Tuning a nanobody against a Chitinophagaceae EF-hand domain-containing protein

The target is an EF-hand domain-containing protein from Chitinophagaceae, or possibly one domain of it. The site combines a strand, a helix and their adjoining loops.

Target sequence: MVTLTNRHLIITKNIIEKLFAGAAQVNWVYYANKKTILIASQHDDLFKSLHKTNMSMLKFKNSNGDRSISIEELLIDNNMDHTDRELPFTADEQMKILSINIA

Starting nanobody: QVQLQESGGGLVQAGGSLRLSCAASGSISGFFALGWYRQAPGKQRELVAAILSDDKKYYANSVKGRFTISRDNAANTVYLQMNSLKPEDTAVYYCNVEKQLSPGKVDDYWGQGTQVTVSS

Structure prediction before any mutation:
């Protein structure tokens, strides 16, 4: 599950383990024309080479192993809805990329 | 804003060659990444080759040594030279470009695709 809560992306443990196991940081890019965020581990050099990315701490959210990423600046700069909600997502387990629709 | 049109696909025998072109309606000199993707029936779209922002090139392992990506900025065109084609290269090939808007923020653009069919 991926949710927007207090202007943070909250990503459940099972997704983190599948895509970002062992990472303390992630790189991400926002696709403005489709309101989508792509996220990859700090260790994904190809992702960093394909995109000029933002880097964020993959912070611990709770004892269940959920992690959080602040997107407050993104929401403000793009005048986006910051209402707490569940977000549609896809996990590419082959490429280890999380795609999140924040429309 | 930017329109992309692929061409150069078709039917070819295994071992043959094709050259795909992707013509852009505007300048591509300022774009961050230029790429070719392909999608075979029943499979996910995959990255085949890309020209990165530092002009370094990426190739998927399945095409290394057989495919060459290039660009002509004056013609606003990206090419994919495909040699030693195999039946498993059969797919619709899509051109993609990313326009950098600001740090960490992009627009992407896709062509409509061109069919490549490699007969055994």
């Amino acid at each position: 599950m991926v949710t927007l809560t207090n202007r943070h992306l909250i990503i459940t443990k099972n997704i983190i383990e599948k895509l970002f196991a062992g990472a303390a940081q992630v790189n991400w890019v926002y696709y403005a024309n489709k309101k989508t965020i792509l996220i990859a581990s700090q260790h994904d050099d190809l992702f960093k080479s394909l995109h000029k990315t933002n880097m964020s701490m993959l912070k611990f959210k709770n004892s269940n192993g959920d992690r959080s990423i602040s997107i407050e600046e993104l929401l403000i700069d793009n005048n986006m809805d910051h209402t707490d909600r569940e977000l549609p997502f896809t996990a590419d387990e082959q490429m280890k990329i999380l795609s999140i629709n924040i429309a | 804003q930017v329109q992309l049109q692929e061409s150069g696909g078709g039917l070819v025998q295994a071992g043959g060659s094709l050259r795909l072109s992707c013509a852009a309606s505007g300048s591509i000199s300022g774009f961050f990444a230029l790429g070719w993707y392909r999608q075979a029936p029943g499979k996910q779209r995959e990255l085949v080759a890309a020209i990165l922002s530092d002009d370094k090139k990426y190739y998927a392992n399945s095409v290394k040594g057989r495919f060459t990506i290039s660009r002509d900025n004056a013609a606003n065109t990206v090419y994919l030279q495909m040699n030693s084609l195999k039946p498993e290269d059969t797919a619709v090939y899509y051109c993609n470009v990313e326009k950098q808007l600001s740090p960490g923020k992009v627009d992407d653009y896709w062509g409509q695709g061109t069919q490549v069919t490699v007969s055994s």

Numbering runs sequentially along each chain, without an antibody scheme. Initially, the binder's CDR3 pairs backbone to backbone with target Tyr30 and Ala32, while its Glu98 hydrogen-bonds to target Tyr31 and His51. CDR1 and CDR2 meet the helix bearing target Leu46 and Leu50.

All structures and binding outcomes here are predictions, unsupported by affinity measurements. Each mutant is built from and compared with the incumbent, the best design so far.

What happens when binder Gly104, in CDR3, changes to Thr?

Prediction: The mutant underperforms in silico and is dropped. Glycine makes backbone hydrogen bonds with target Tyr30 and Lys52. Threonine gives these up to touch Trp28 and Leu74 and bond to Asn78, apparently a poor exchange.

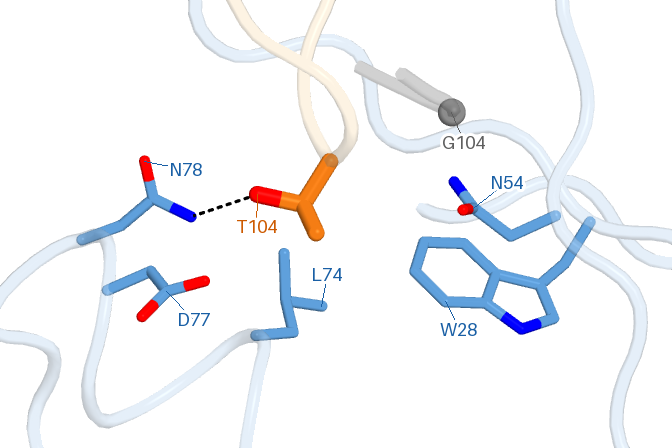
Gly104 to Thr, old residue in gray and new in orange, with target Trp28, Leu74 and Asn78 in blue. Here and below, any dashes link polar atoms that lie close in one sampled model; the discussion ignores those that don't recur across predictions.

How does Gly104 to Tyr compare?

Prediction: It comes out about level, so glycine stays. Tyrosine loses the backbone bond with target Lys52 but keeps that with Tyr30, lies against Trp28, Tyr30, Asn54 and Leu74, and hydrogen-bonds to Asp77. A large side chain seems tolerable if the Tyr30 pairing survives.

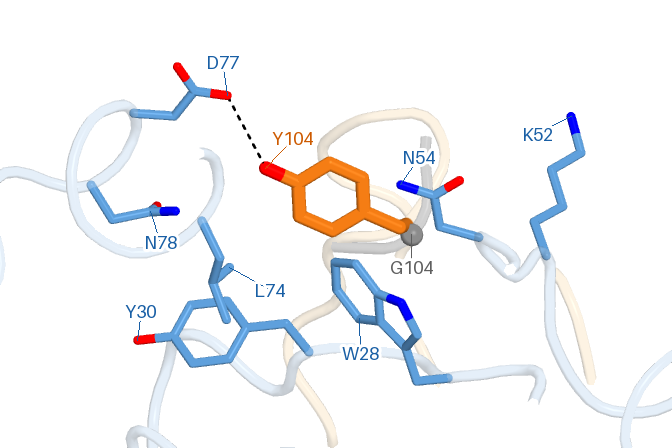
Gly104 to Tyr, with target Trp28, Tyr30, Asn54, Leu74 and Asp77.

What does Phe32 to Tyr do in the binder's CDR1?

Prediction: It outperforms the start in silico and becomes the incumbent. The ring still rests on target Leu50, His51 and Lys52, and the added hydroxyl can bond to the Ser49 backbone. That bond plausibly explains the gain, although binder Leu47 loses touch with target Leu50.

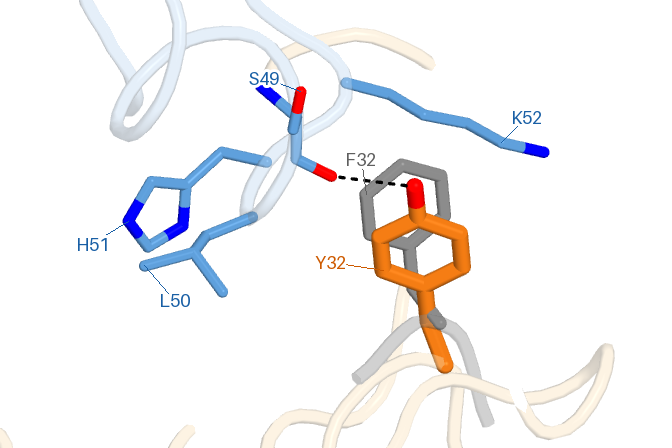
Phe32 to Tyr, with target Ser49, Leu50, His51 and Lys52.

What follows from Lys105 to Tyr in CDR3?

Prediction: The result is a predicted loss, and lysine stays. Lysine lies along target Tyr30 and Ala32 and hydrogen-bonds to Asn78, whereas tyrosine meets Trp28 and Tyr30. Losing the Asn78 bond may be the cost, though contacts also shift elsewhere.

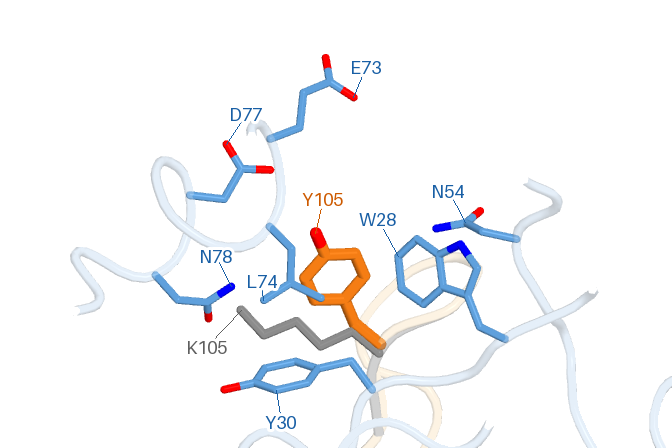
Lys105 to Tyr, with target Trp28, Tyr30 and Asn78.

How does the binder fare with Tyr32 to Met plus Tyr58 to Val, in CDR2?

Prediction: The pair underperforms in silico and is set aside. Methionine keeps contact with target Leu50, His51 and Lys52 but lacks the Ser49 bond, while valine still reaches Leu46. The missing hydroxyl or the smaller side chains could be responsible, and neither mutation can be blamed alone.

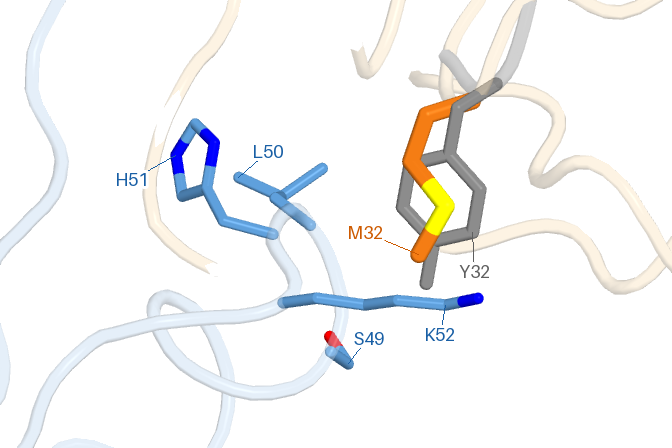
Tyr32 to Met, with target Ser49, Leu50, His51 and Lys52.

What is the effect of Asp108 to Leu in CDR3?

Prediction: A predicted loss leaves the incumbent in place. Leucine preserves contact with target Tyr31 and the backbone bond to Asn33, but cannot form aspartate's salt bridge with Lys34. That charge pair probably matters.

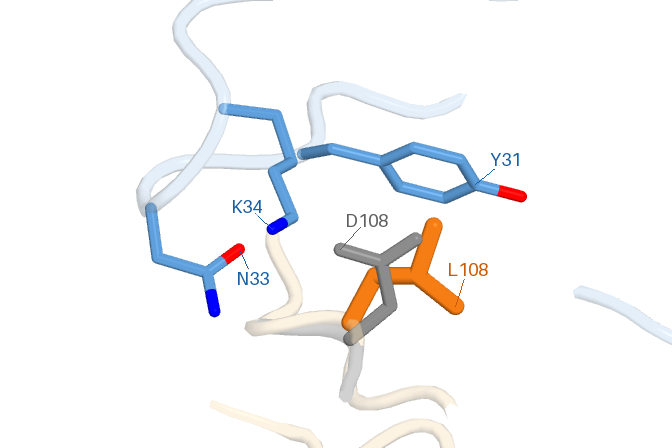
Asp108 to Leu, with target Tyr31, Asn33 and Lys34.

What if binder Leu52 to Ile, in CDR2, accompanies Asp107 to Gly, in CDR3?

Prediction: The mutant underperforms heavily in silico and is discarded. Isoleucine keeps contact with target Leu50 and adds Ser49, but glycine only grazes Asn33, whose backbone the aspartate hydrogen-bonds. The lost bond and a floppier loop are plausible causes, though the mutations are not tested separately.

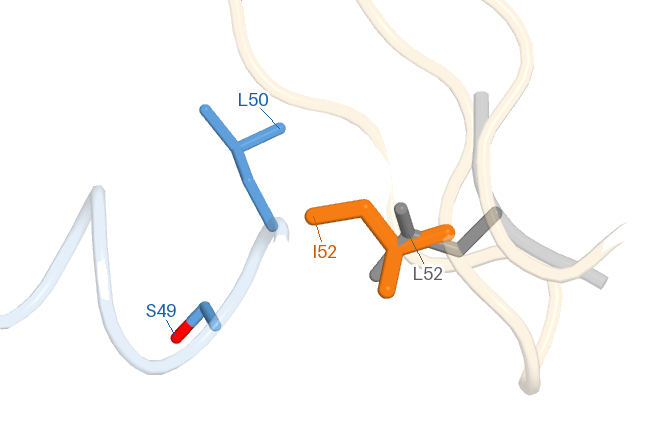
Leu52 to Ile, with target Ser49 and Leu50.

How does Gln100 to Glu, in CDR3, turn out?

Prediction: It brings a large predicted loss and is dropped. Both side chains lean on target Lys52, and no salt bridge appears, so the contacts do not explain the result. Perhaps another negative charge is costly in a loop already carrying Glu98, Asp107 and Asp108.

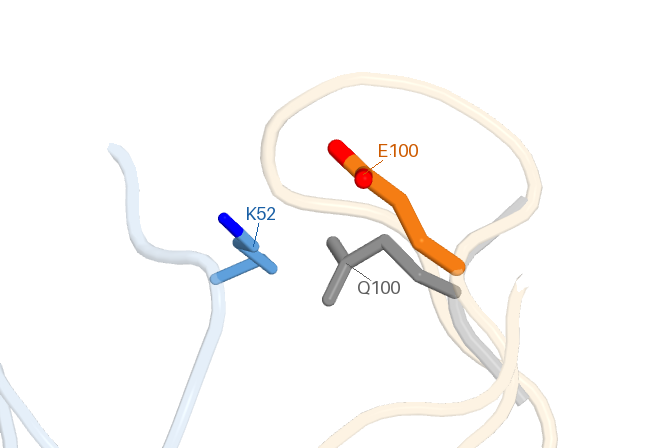
Gln100 to Glu, with target Lys52.

What comes of Val106 to Trp in CDR3?

Prediction: The predicted loss is large, and valine stays. Valine nestles against target Val29 and Tyr31 while its backbone pairs with Tyr30 and Ala32. With tryptophan, no reliable bound arrangement emerges, possibly because the fused rings cannot fit while that pairing holds.

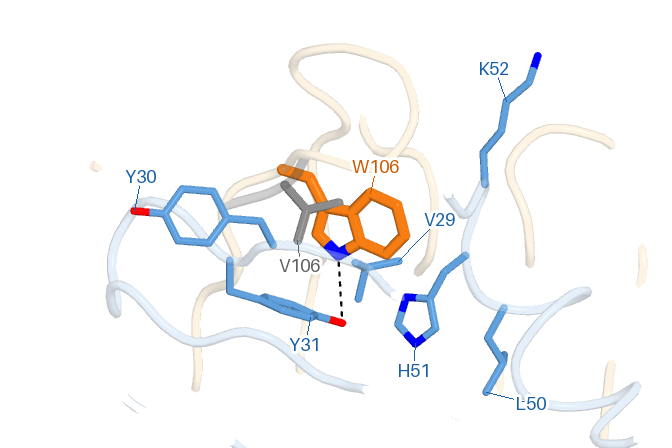
Val106 to Trp, with target Val29, Tyr30 and Tyr31.

Where does Tyr58 to Asp leave the binder?

Prediction: It underperforms by a wide margin in silico and is rejected. Tyrosine rests against target Leu46, which aspartate scarcely reaches. A short, charged side chain probably suits this hydrophobic helix surface poorly.

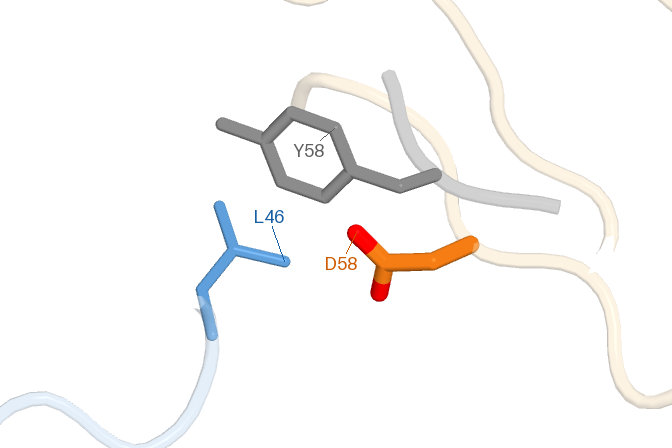
Tyr58 to Asp, with target Leu46.

What about binder Asp108 to Trp?

Prediction: A large predicted loss rules it out. The complex cannot be modelled with confidence, leaving no new contacts to inspect. Like leucine, tryptophan removes the charge facing target Lys34, and its bulk may also disturb the fit beside Tyr31 and Asn33.

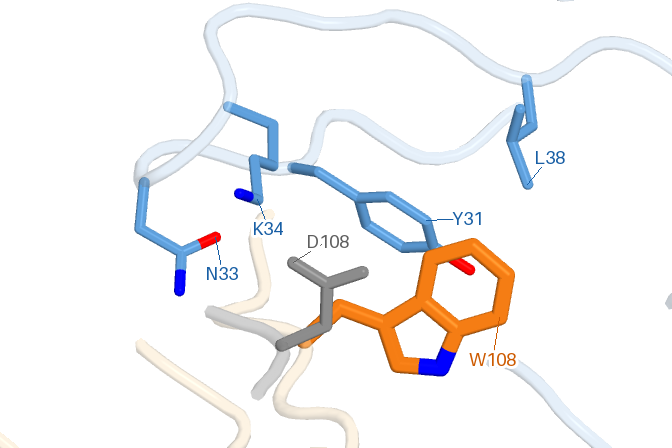
Asp108 to Trp, with target Tyr31, Asn33 and Lys34.

How does the binder respond to Leu101 to Met in CDR3?

Prediction: It underperforms in silico, so leucine remains. Leucine only brushes target Ala32, and methionine finds no lasting partner. Binder Asp108 sits less snugly against target Lys34, suggesting an indirect effect, but the contacts offer no firm explanation.

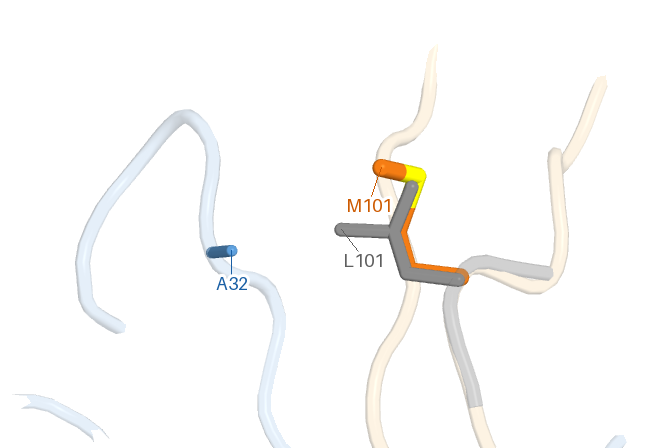
Leu101 to Met, with target Ala32.

What does binder Val106 to Tyr do?

Prediction: It roughly ties with the incumbent and is not adopted. Tyrosine retains valine's contacts and backbone pairing, reaches target His51 and bonds to the Lys52 backbone. Meanwhile, binder Tyr32 loses its bond to target Ser49, and binder Gln100 leaves target Lys52. These changes may cancel out.

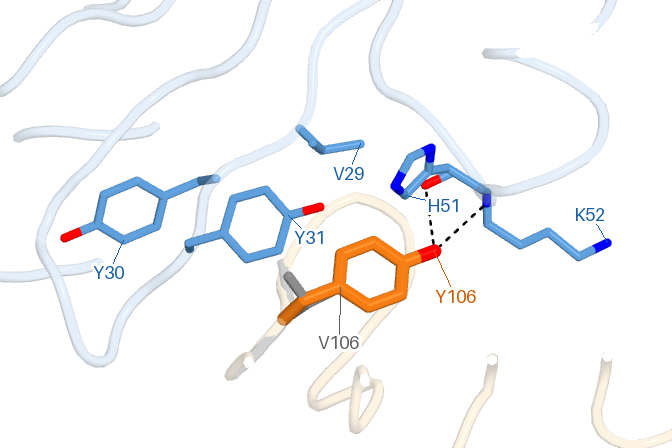
Val106 to Tyr, with target Val29, Tyr31, His51 and Lys52.

What happens with Pro103 to Arg in CDR3?

Prediction: A predicted gain makes this the incumbent. Proline hardly meets target Lys52 and Asn54, whereas arginine hydrogen-bonds to the Thr53 backbone. Binder Gln100 also gains a bond to the backbone of target Lys52. A better hold on this loop seems to outweigh losing the bond from binder Tyr32 to target Ser49.

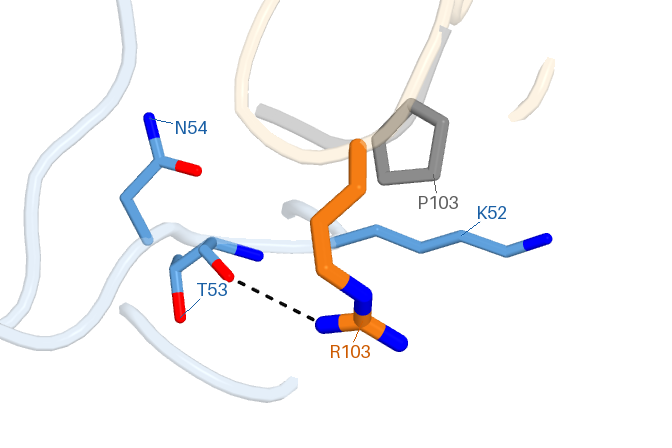
Pro103 to Arg, with target Lys52, Thr53 and Asn54.

How do binder Tyr58 to Leu and Gln100 to Leu fare together?

Prediction: The mutant outperforms the incumbent in silico, and both mutations are kept. Leu58 covers target Leu46, Ser49 and Leu50, where tyrosine meets only Leu46. Leu100 gives up glutamine's hydrogen bond but stays against target Lys52. Elsewhere, binder Gly104 gains a bond to target Asn54, the framework reaches target Leu46 and Asp92, and binder Tyr32 withdraws from target Leu50 and His51. Better hydrophobic fit is plausible, but neither mutation earns separate credit.

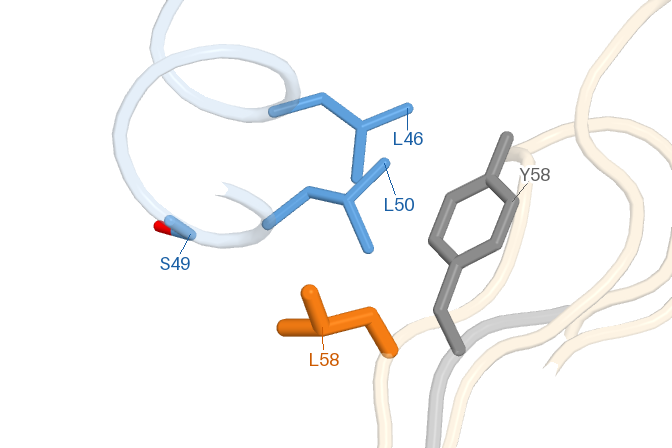
Tyr58 to Leu, with target Leu46, Ser49 and Leu50.

What results from binder Arg103 to Asn with Lys105 to Phe?

Prediction: The pair suffers a large predicted loss and is discarded. Asparagine loses the bond to target Thr53, and phenylalanine touches Tyr30, Leu74 and Asn78 without lysine's hydrogen bond. Between them, binder Gly104 loses its backbone bonds to target Tyr30, Lys52 and Asn54, suggesting that the mutations together displace the loop.

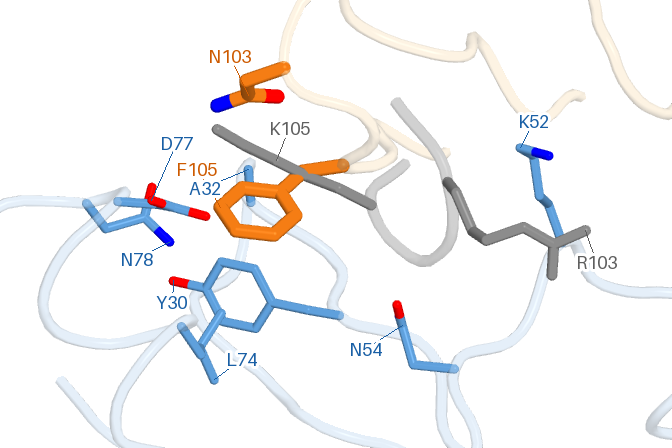
Arg103 to Asn and Lys105 to Phe, with target Tyr30, Lys52, Leu74 and Asn78.

The best design carries Phe32 to Tyr, Tyr58 to Leu, Gln100 to Leu and Pro103 to Arg. It far outperforms the start in silico, with a confidently modelled interface.

Final nanobody: QVQLQESGGGLVQAGGSLRLSCAASGSISGFYALGWYRQAPGKQRELVAAILSDDKKLYANSVKGRFTISRDNAANTVYLQMNSLKPEDTAVYYCNVEKLLSRGKVDDYWGQGTQVTVSS

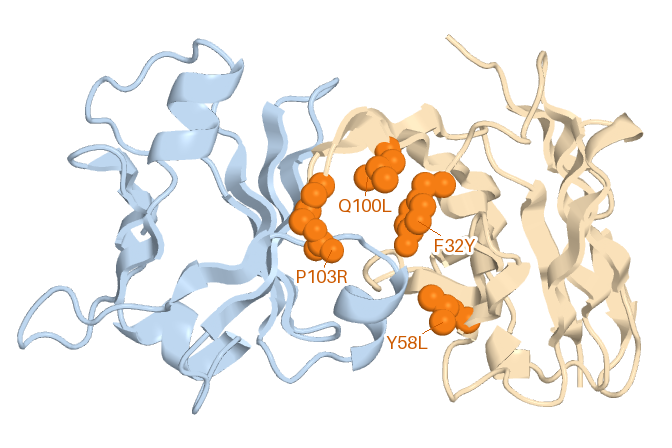
The final complex, target in pale blue and binder in pale orange, with side chains that differ from the start as orange spheres.

Against this target, the predictions favor a CDR3 whose backbone pairs with target Tyr30 and Ala32 through binder positions 104 and 106. Glycine and valine serve there, and tyrosine is tolerated at either. Polar side chains surround this pairing: binder Arg103, Lys105, Asp107 and Asp108 engage target Thr53, Asn78, Asn33 and Lys34, respectively. Binder Glu98, never varied, bonds to target Tyr31 and His51. Tyrosine is favored at binder position 32, as are leucines at 58 and 100 together, facing the target's helix and Lys52.

The predictions disfavor acids at binder positions 58 and 100, tryptophan at 106, threonine at 104, methionine at 101, aromatic replacements for Lys105, and hydrophobic residues that remove the salt bridge at 108.